The starting design is a 64-residue, largely helical minibinder with no settled way of sitting on its target, an NlpC/P60 domain-containing protein. Every structure and outcome described here comes from prediction, and none has been measured.

The target sequence is: MKKLESGREAKATAQRKIEKRIAEAEKLESALAKDEKERLARLERQAADAAQASWLGSGILDDIRGEATRQGGKAVAYATAQIGKPYQWGAEGPKTYDCSGLTSQAWISAGRGIPRTSQEQWKRLKHVAVEDMRPGDLVIYFDDASHVGMYVGDGTIVHAPRPGRTVTLAGAGSMPILGVVRPDA

The binder starts as: MDRKEEFANMFKKYIFDAKELVTAVEQMVDNGFSDDDLEELEEYVSEDKRKFYRRYVKEYKKKR

The predicted pose of the binder on its target:
Amino acid sequence: MKKLESGREAKATAQRKIEKRIAEAEKLESALAKDEKERLARLERQAADAAQASWLGSGILDDIRGEATRQGGKAVAYATAQIGKPYQWGAEGPKTYDCSGLTSQAWISAGRGIPRTSQEQWKRLKHVAVEDMRPGDLVIYFDDASHVGMYVGDGTIVHAPRPGRTVTLAGAGSMPILGVVRPDA
Amino acid sequence: MDRKEEFANMFKKYIFDAKELVTAVEQMVDNGFSDDDLEELEEYVSEDKRKFYRRYVKEYKKKR
Repeated sequence: MKKLESGREAKATAQRKIEKRIAEAEKLESALAKDEKERLARLERQAADAAQASWLGSGILDDIRGEATRQGGKAVAYATAQIGKPYQWGAEGPKTYDCSGLTSQAWISAGRGIPRTSQEQWKRLKHVAVEDMRPGDLVIYFDDASHVGMYVGDGTIVHAPRPGRTVTLAGAGSMPILGVVRPDA
Repeated sequence: MDRKEEFANMFKKYIFDAKELVTAVEQMVDNGFSDDDLEELEEYVSEDKRKFYRRYVKEYKKKR
């Protein structure tokens, strides 16, 4: 019996036990486990994908038919050109951005100044219904208006997500929408 | 919203992996967050990464 476990059962059972102990030890001692990093990222992606799928399943995207203005098109072009640049808290370009630094700088490049913070963008810009949004409009997220992305069409935003990430595309419904605001109303 | 509250909200709303947490700590320290603020923010970091957070804050401050 002991010899069977050292040979064949150890290969199947010990591998699973060893991997679990390593993951558990890294979780308790240090958050450097590669497998745990991938697991946590997968959980977040799954939640974002489920939120986007639910948002799309409402049919709302079929109602969103607005076209960019010339200014809005310029803002979208600017923001999209920043894809891949690092998130940095407090930054407004040209090398790094935070969420509202990206949107404010994009609109400045299009010839229109908007408030620097996402909360002030939510508070001061014209509110529009989600079904009326068009590329260049800003989608404000969470009940505290703590995050913002720019709508680029087809149910998609560009945004600077958070430290350790880069400017990227995401589903417009992938985070809880507070509302939509329009800089060039 | 003040900068401490902004980072607390990010830690509450997202699961930070190790790279993201390292980057967040570096950005907070580089922007002059106080030792008290950094210590207070620990409670919003996921429980499994709090020990790592404490160690990295100390190590990164030494490099400055």

Each step changes the binder and is compared with the baseline, the best design so far.

The first step is Gln27Met, in helix 2, where the glutamine has no dependable contacts to describe. The variant comes out behind in the prediction and is dropped. Its placement is also uncertain, so contacts cannot explain the difference.

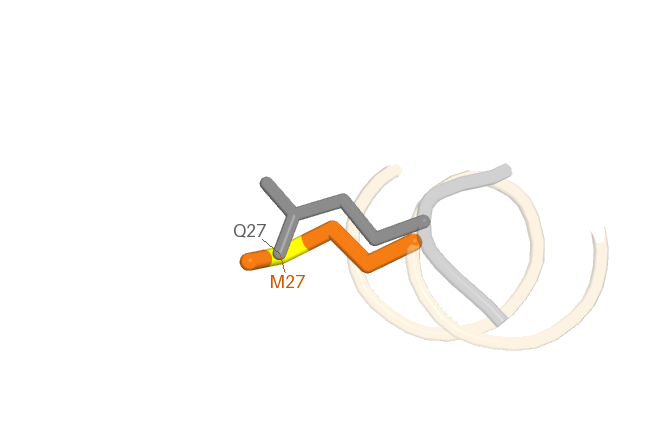
Gln27Met, with the old binder laid onto the new pose; close-ups show old side chains in gray, new ones in orange and target residues in blue, though none is near enough here. The close-ups each come from a single predicted structure, whose polar contacts are dashed; the text goes by what most predictions agree on, which may be fewer bonds.

Next come Met1Tyr, at the N-terminus, and Asn31Leu, in helix 2; neither original residue has an identifiable partner. The pair is predicted to be deleterious, and the starting design remains the baseline. The binder still has no clear seat, leaving the cause unknown.

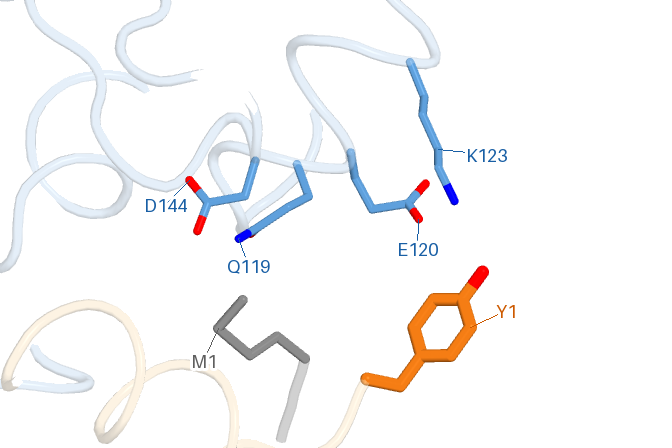
Met1Tyr, with target Gln119, Glu120, Lys123 and Asp144.

Lys19Glu reverses a charge in helix 2, where the lysine has no reliable contacts. The modelled interaction gets stronger, and the change is carried forward. The binder now takes a defined position, with its Glu19 forming a salt bridge to target Lys37. Probably an attraction has replaced repulsion between two lysines.

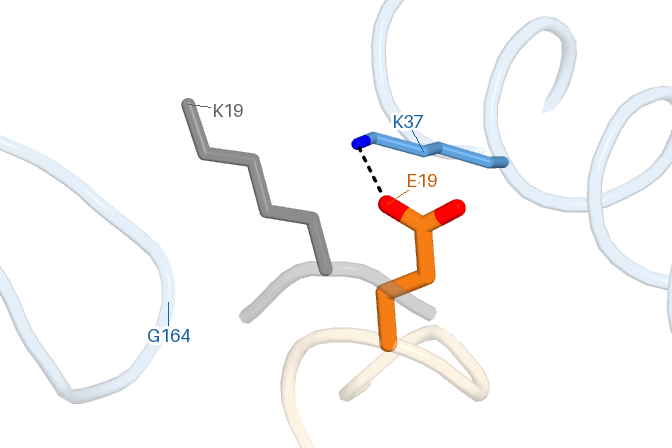
Lys19Glu, with target Lys37 and Gly164.

Glu6Leu and Glu20Asn remove two acidic side chains. In the baseline, binder Glu6 in helix 1 hydrogen-bonds to target Trp89, while binder Glu20 in helix 2 forms a salt bridge with target Arg162 and rests against target Gly164. This variant falls far behind in the prediction and is discarded. It has no dependable pose, perhaps because leucine's side chain cannot hydrogen-bond and neutral asparagine cannot form a salt bridge. Either loss could be responsible.

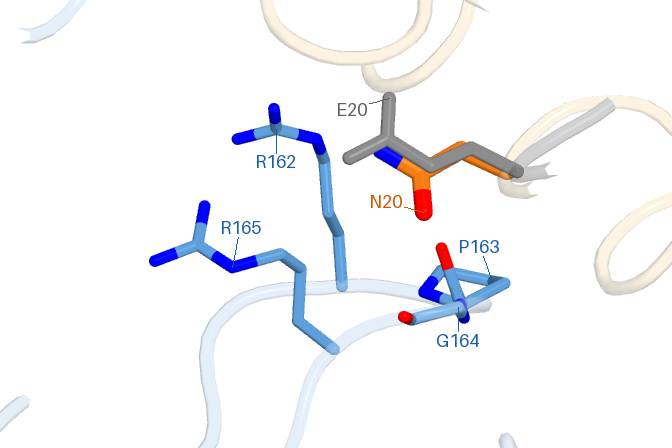
Glu20Asn, laid onto the earlier design's pose, with target Arg162, Pro163, Gly164 and Arg165.

Phe7Tyr adds a hydroxyl to a helix 1 ring that lies against target Trp89, and the accompanying Glu19Tyr replaces the partner of target Lys37. The modelled interaction gets much weaker, so neither is kept. The binder's position becomes uncertain again. That fits a need for negative charge at binder position 19, which neither lysine nor tyrosine supplies, although Phe7Tyr may contribute.

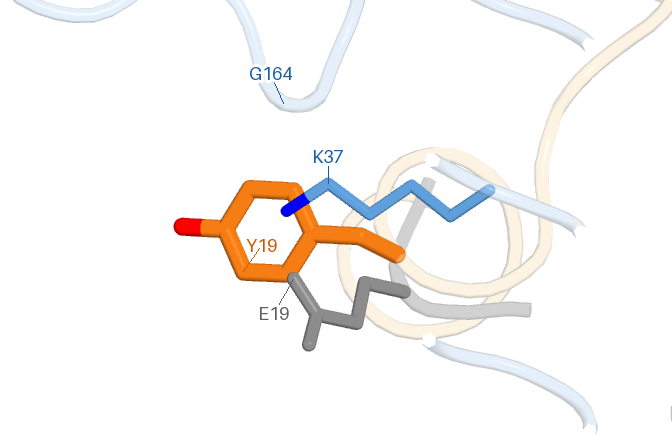
Glu19Tyr, with target Lys37 and Gly164.

Glu6Arg and Phe7Met alter helix 1 neighbours that both meet target Trp89, through a hydrogen bond and through packing respectively. Together they are predicted to be strongly deleterious, and the baseline stands. No trustworthy pose remains. The tryptophan may favor a hydrogen-bond acceptor and an aromatic neighbour, roles that arginine and methionine fill poorly.

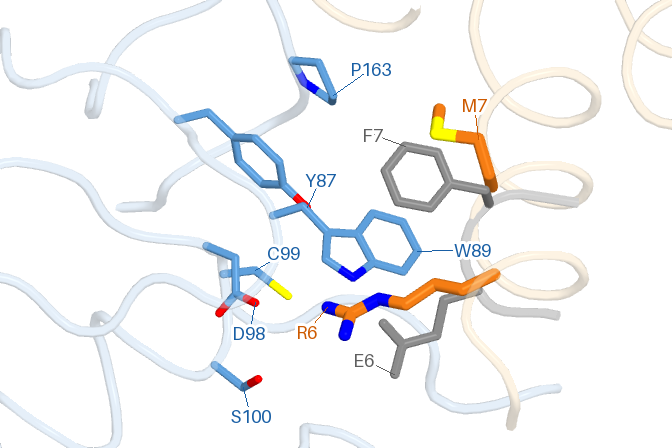
Glu6Arg and Phe7Met, with target residues including Tyr87, Trp89, Asp98 and Pro163.

The next step combines Phe7Asp, at the ring touching target Trp89, with Phe52Ile, at a helix 4 residue that only grazes target Glu29. The result comes out far behind in the prediction and is set aside. The binder can no longer be placed reliably. Trading a packed ring for a short, charged group seems the likelier cause, but Phe52Ile could also disturb the binder's own fold.

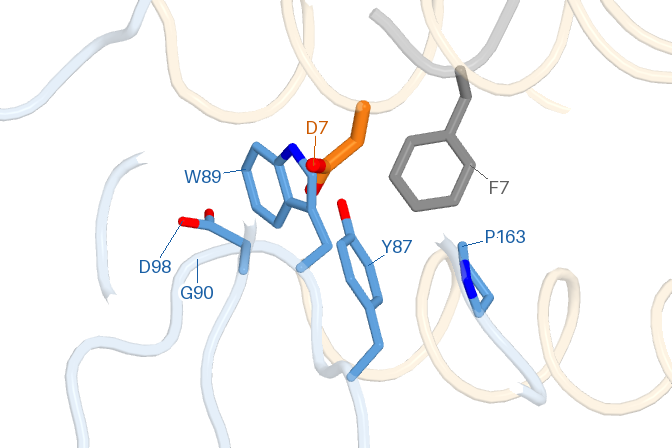
Phe7Asp, laid onto the earlier design's pose, with target residues including Tyr87, Trp89 and Asp98.

Thr23Pro and Gln27Glu both fall in helix 2. The threonine sits against target Pro163 and Gly164; the glutamine hydrogen-bonds to the target backbone at Tyr87 and Trp89 and leans on target Gln88 and Pro163. The modelled interaction becomes far weaker, and both changes are dropped. With the pose unresolved, chemistry offers two possible reasons: proline tends to disrupt helices, and glutamate lacks the amide with which glutamine donates hydrogen bonds.

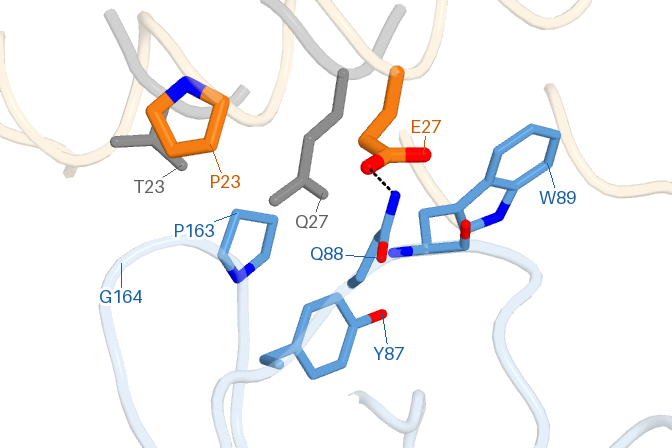
Gln27Glu and Thr23Pro, with target Tyr87, Gln88, Trp89, Pro163 and Gly164.

Lys49Leu replaces a loop lysine that forms a salt bridge with target Glu36. On its own, it is predicted to be highly deleterious and is not retained. The binder loses its defined placement, suggesting that this charge pair, which leucine cannot make, helps anchor it.

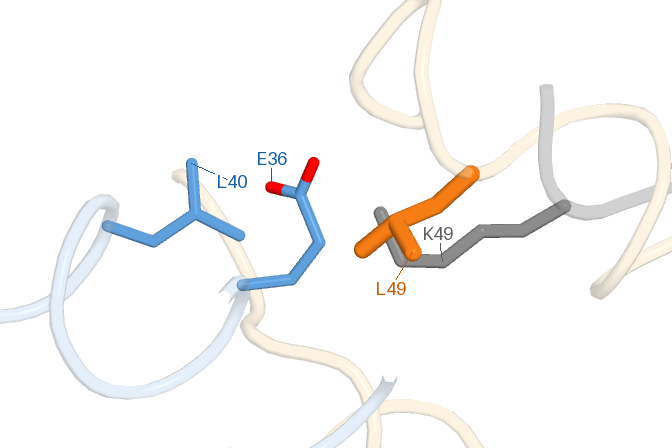
Lys49Leu, with target Glu36 and Leu40.

Glu20Trp and Asn31Phe bring aromatic rings into helix 2, where the glutamate meets target Arg162 and Gly164 and the asparagine touches target Trp89. In the prediction the pair lands far behind, leaving the baseline unchanged. No clear pose emerges. As with Glu20Asn, losing the salt bridge to the arginine is a plausible cause, though each time a second change clouds the comparison.

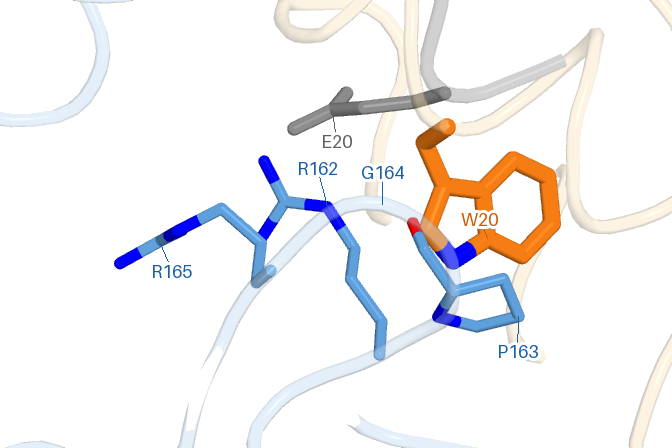
Glu20Trp, laid onto the earlier design's pose, with target Arg162, Pro163, Gly164 and Arg165.

Lys13His and Tyr14Phe sit where helix 1 gives way to a loop. The lysine lies against target Phe142, forms a salt bridge with target Asp144 and hydrogen-bonds to target Ser146; the tyrosine rests on target Arg162. The modelled interaction gets much stronger, and both changes join the baseline. Binder His13 keeps the contact with target Phe142 and hydrogen-bonds to target Asp144, while binder Phe14 reaches target Phe142 and Met175 as well as Arg162. Removing the hydroxyl may let the ring settle into this largely nonpolar patch, but the histidine's share cannot be separated.

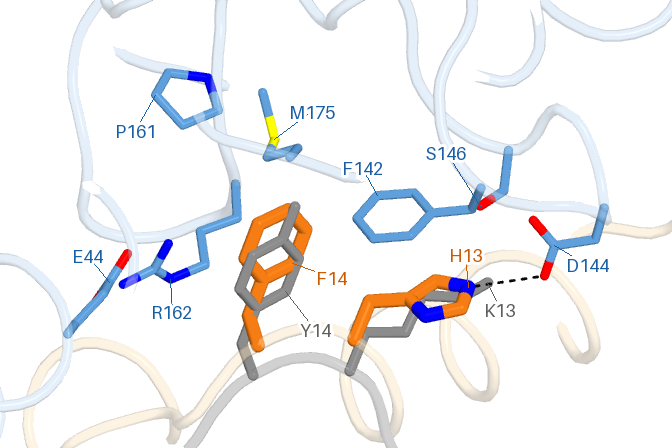
Tyr14Phe and Lys13His, with target residues including Phe142, Asp144, Ser146, Arg162 and Met175.

Glu6Ile and Met10Gln follow in helix 1, where the glutamate hydrogen-bonds to target Trp89 and the methionine lies over target Arg162 and Pro163. The variant comes out far behind in the prediction and is discarded. It still has a defined pose, with binder Ile6 against target Trp89 and binder Gln10 hydrogen-bonded to target Tyr87. These new contacts apparently do not make up for the original hydrogen bond, the methionine's nonpolar packing, or both.

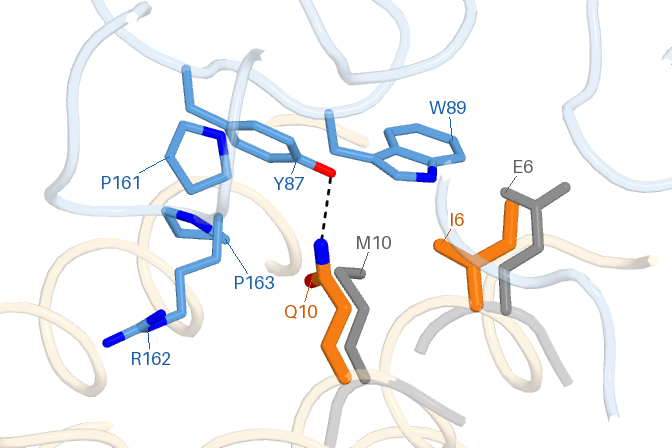
Met10Gln and Glu6Ile, with target Tyr87, Trp89, Pro161, Arg162 and Pro163.

Asn9Ala trims a helix 1 residue that hydrogen-bonds to target Asp144 and touches target Ser146, while Thr23Val alters the side chain against target Pro163 and Gly164. The combination is predicted to be beneficial and becomes the baseline. The alanine only brushes the asparagine's partners, and the valine keeps the threonine's. Valine resembles threonine in shape but is nonpolar, so it may suit this surface without straining the helix as proline would. Alanine may stabilize helix 1, and neither change can take sole credit.

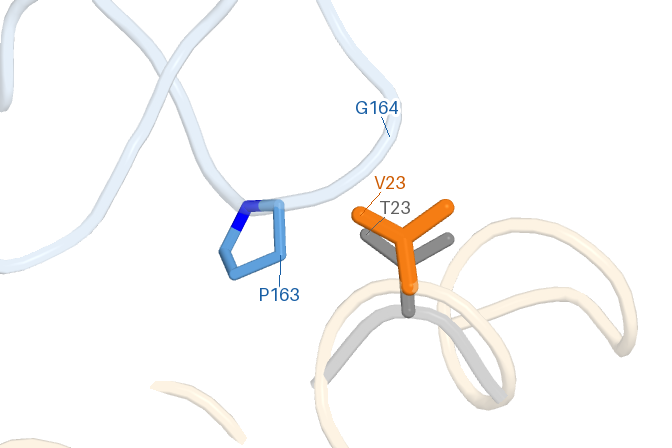
Thr23Val, with target Pro163 and Gly164.

Met1Lys puts a charged side chain at the N-terminus, where methionine nestles against target Gln119, Asp144 and Ser146. The modelled interaction gets weaker, so methionine stays. The lysine makes only glancing contact with target Gln119, suggesting that packing is lost without a compensating salt bridge.

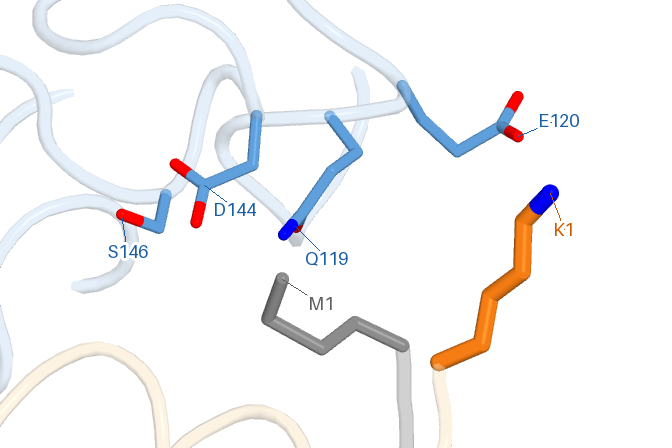
Met1Lys, with target Gln119, Glu120, Asp144 and Ser146.

Arg55Asn shortens a helix 4 residue that just reaches target Glu29. It is predicted to be roughly neutral, and the baseline keeps its arginine. The asparagine has no consistent target contact, so the original light touch probably contributes little.

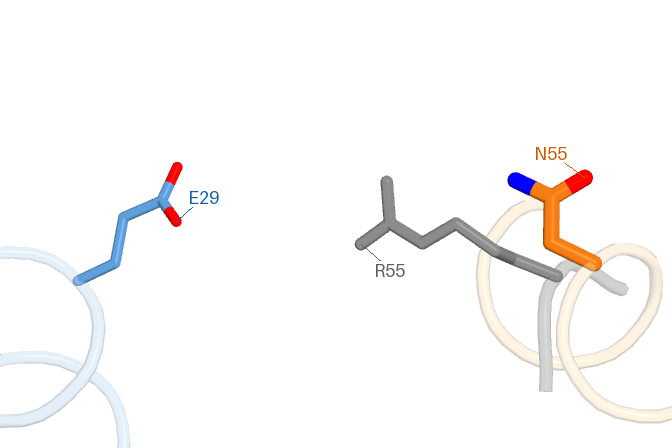
Arg55Asn, with target Glu29.

The best design overall carries Asn9Ala, Lys13His, Tyr14Phe, Lys19Glu and Thr23Val. It comes out far ahead of the start in the prediction, with a confidently modelled interface.

Its sequence is: MDRKEEFAAMFKHFIFDAEELVVAVEQMVDNGFSDDDLEELEEYVSEDKRKFYRRYVKEYKKKR

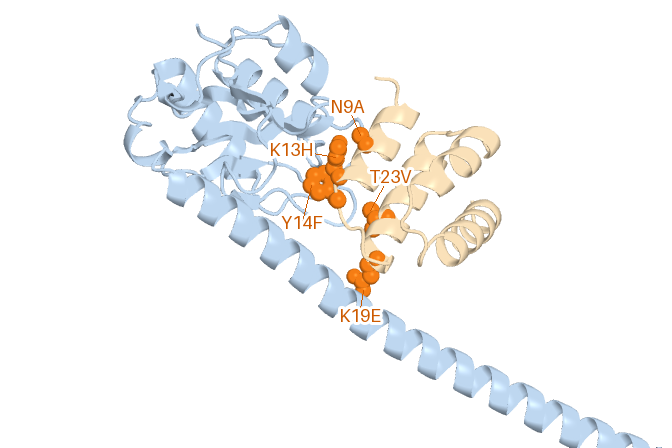
The whole final complex, with the target in pale blue, the binder in pale orange and side chains that differ from the start as orange spheres.

Against this target, the predictions favor close packing supported by matched charges. The clearest evidence, from single changes, is for an acid at binder position 19 facing target Lys37 and a base at binder position 49 facing target Glu36. Binder Glu20, paired with target Arg162, also appears worth keeping.

The favored packing comes mostly from nonpolar side chains. Binder Met10, Phe16, Val23 and Ala24 cover the target loop around Pro163, while binder His13 and Phe14 meet target Phe142, the histidine adding a hydrogen bond to target Asp144. Nearby, methionine suits binder position 1 and a small alanine suffices at position 9. Around target Trp89, the preferred arrangement combines an aromatic ring from binder Phe7 with hydrogen bonds from binder Glu6 and Gln27, flanked by binder Arg3 and Asn31.

The predictions disfavor breaking the salt bridges, placing proline within helix 2, putting more polar residues at binder positions 1, 7 or 10, and giving up the hydrogen bonds at binder positions 6 and 27. Much of that evidence comes from paired changes, so it supports the overall pattern more firmly than any one residue.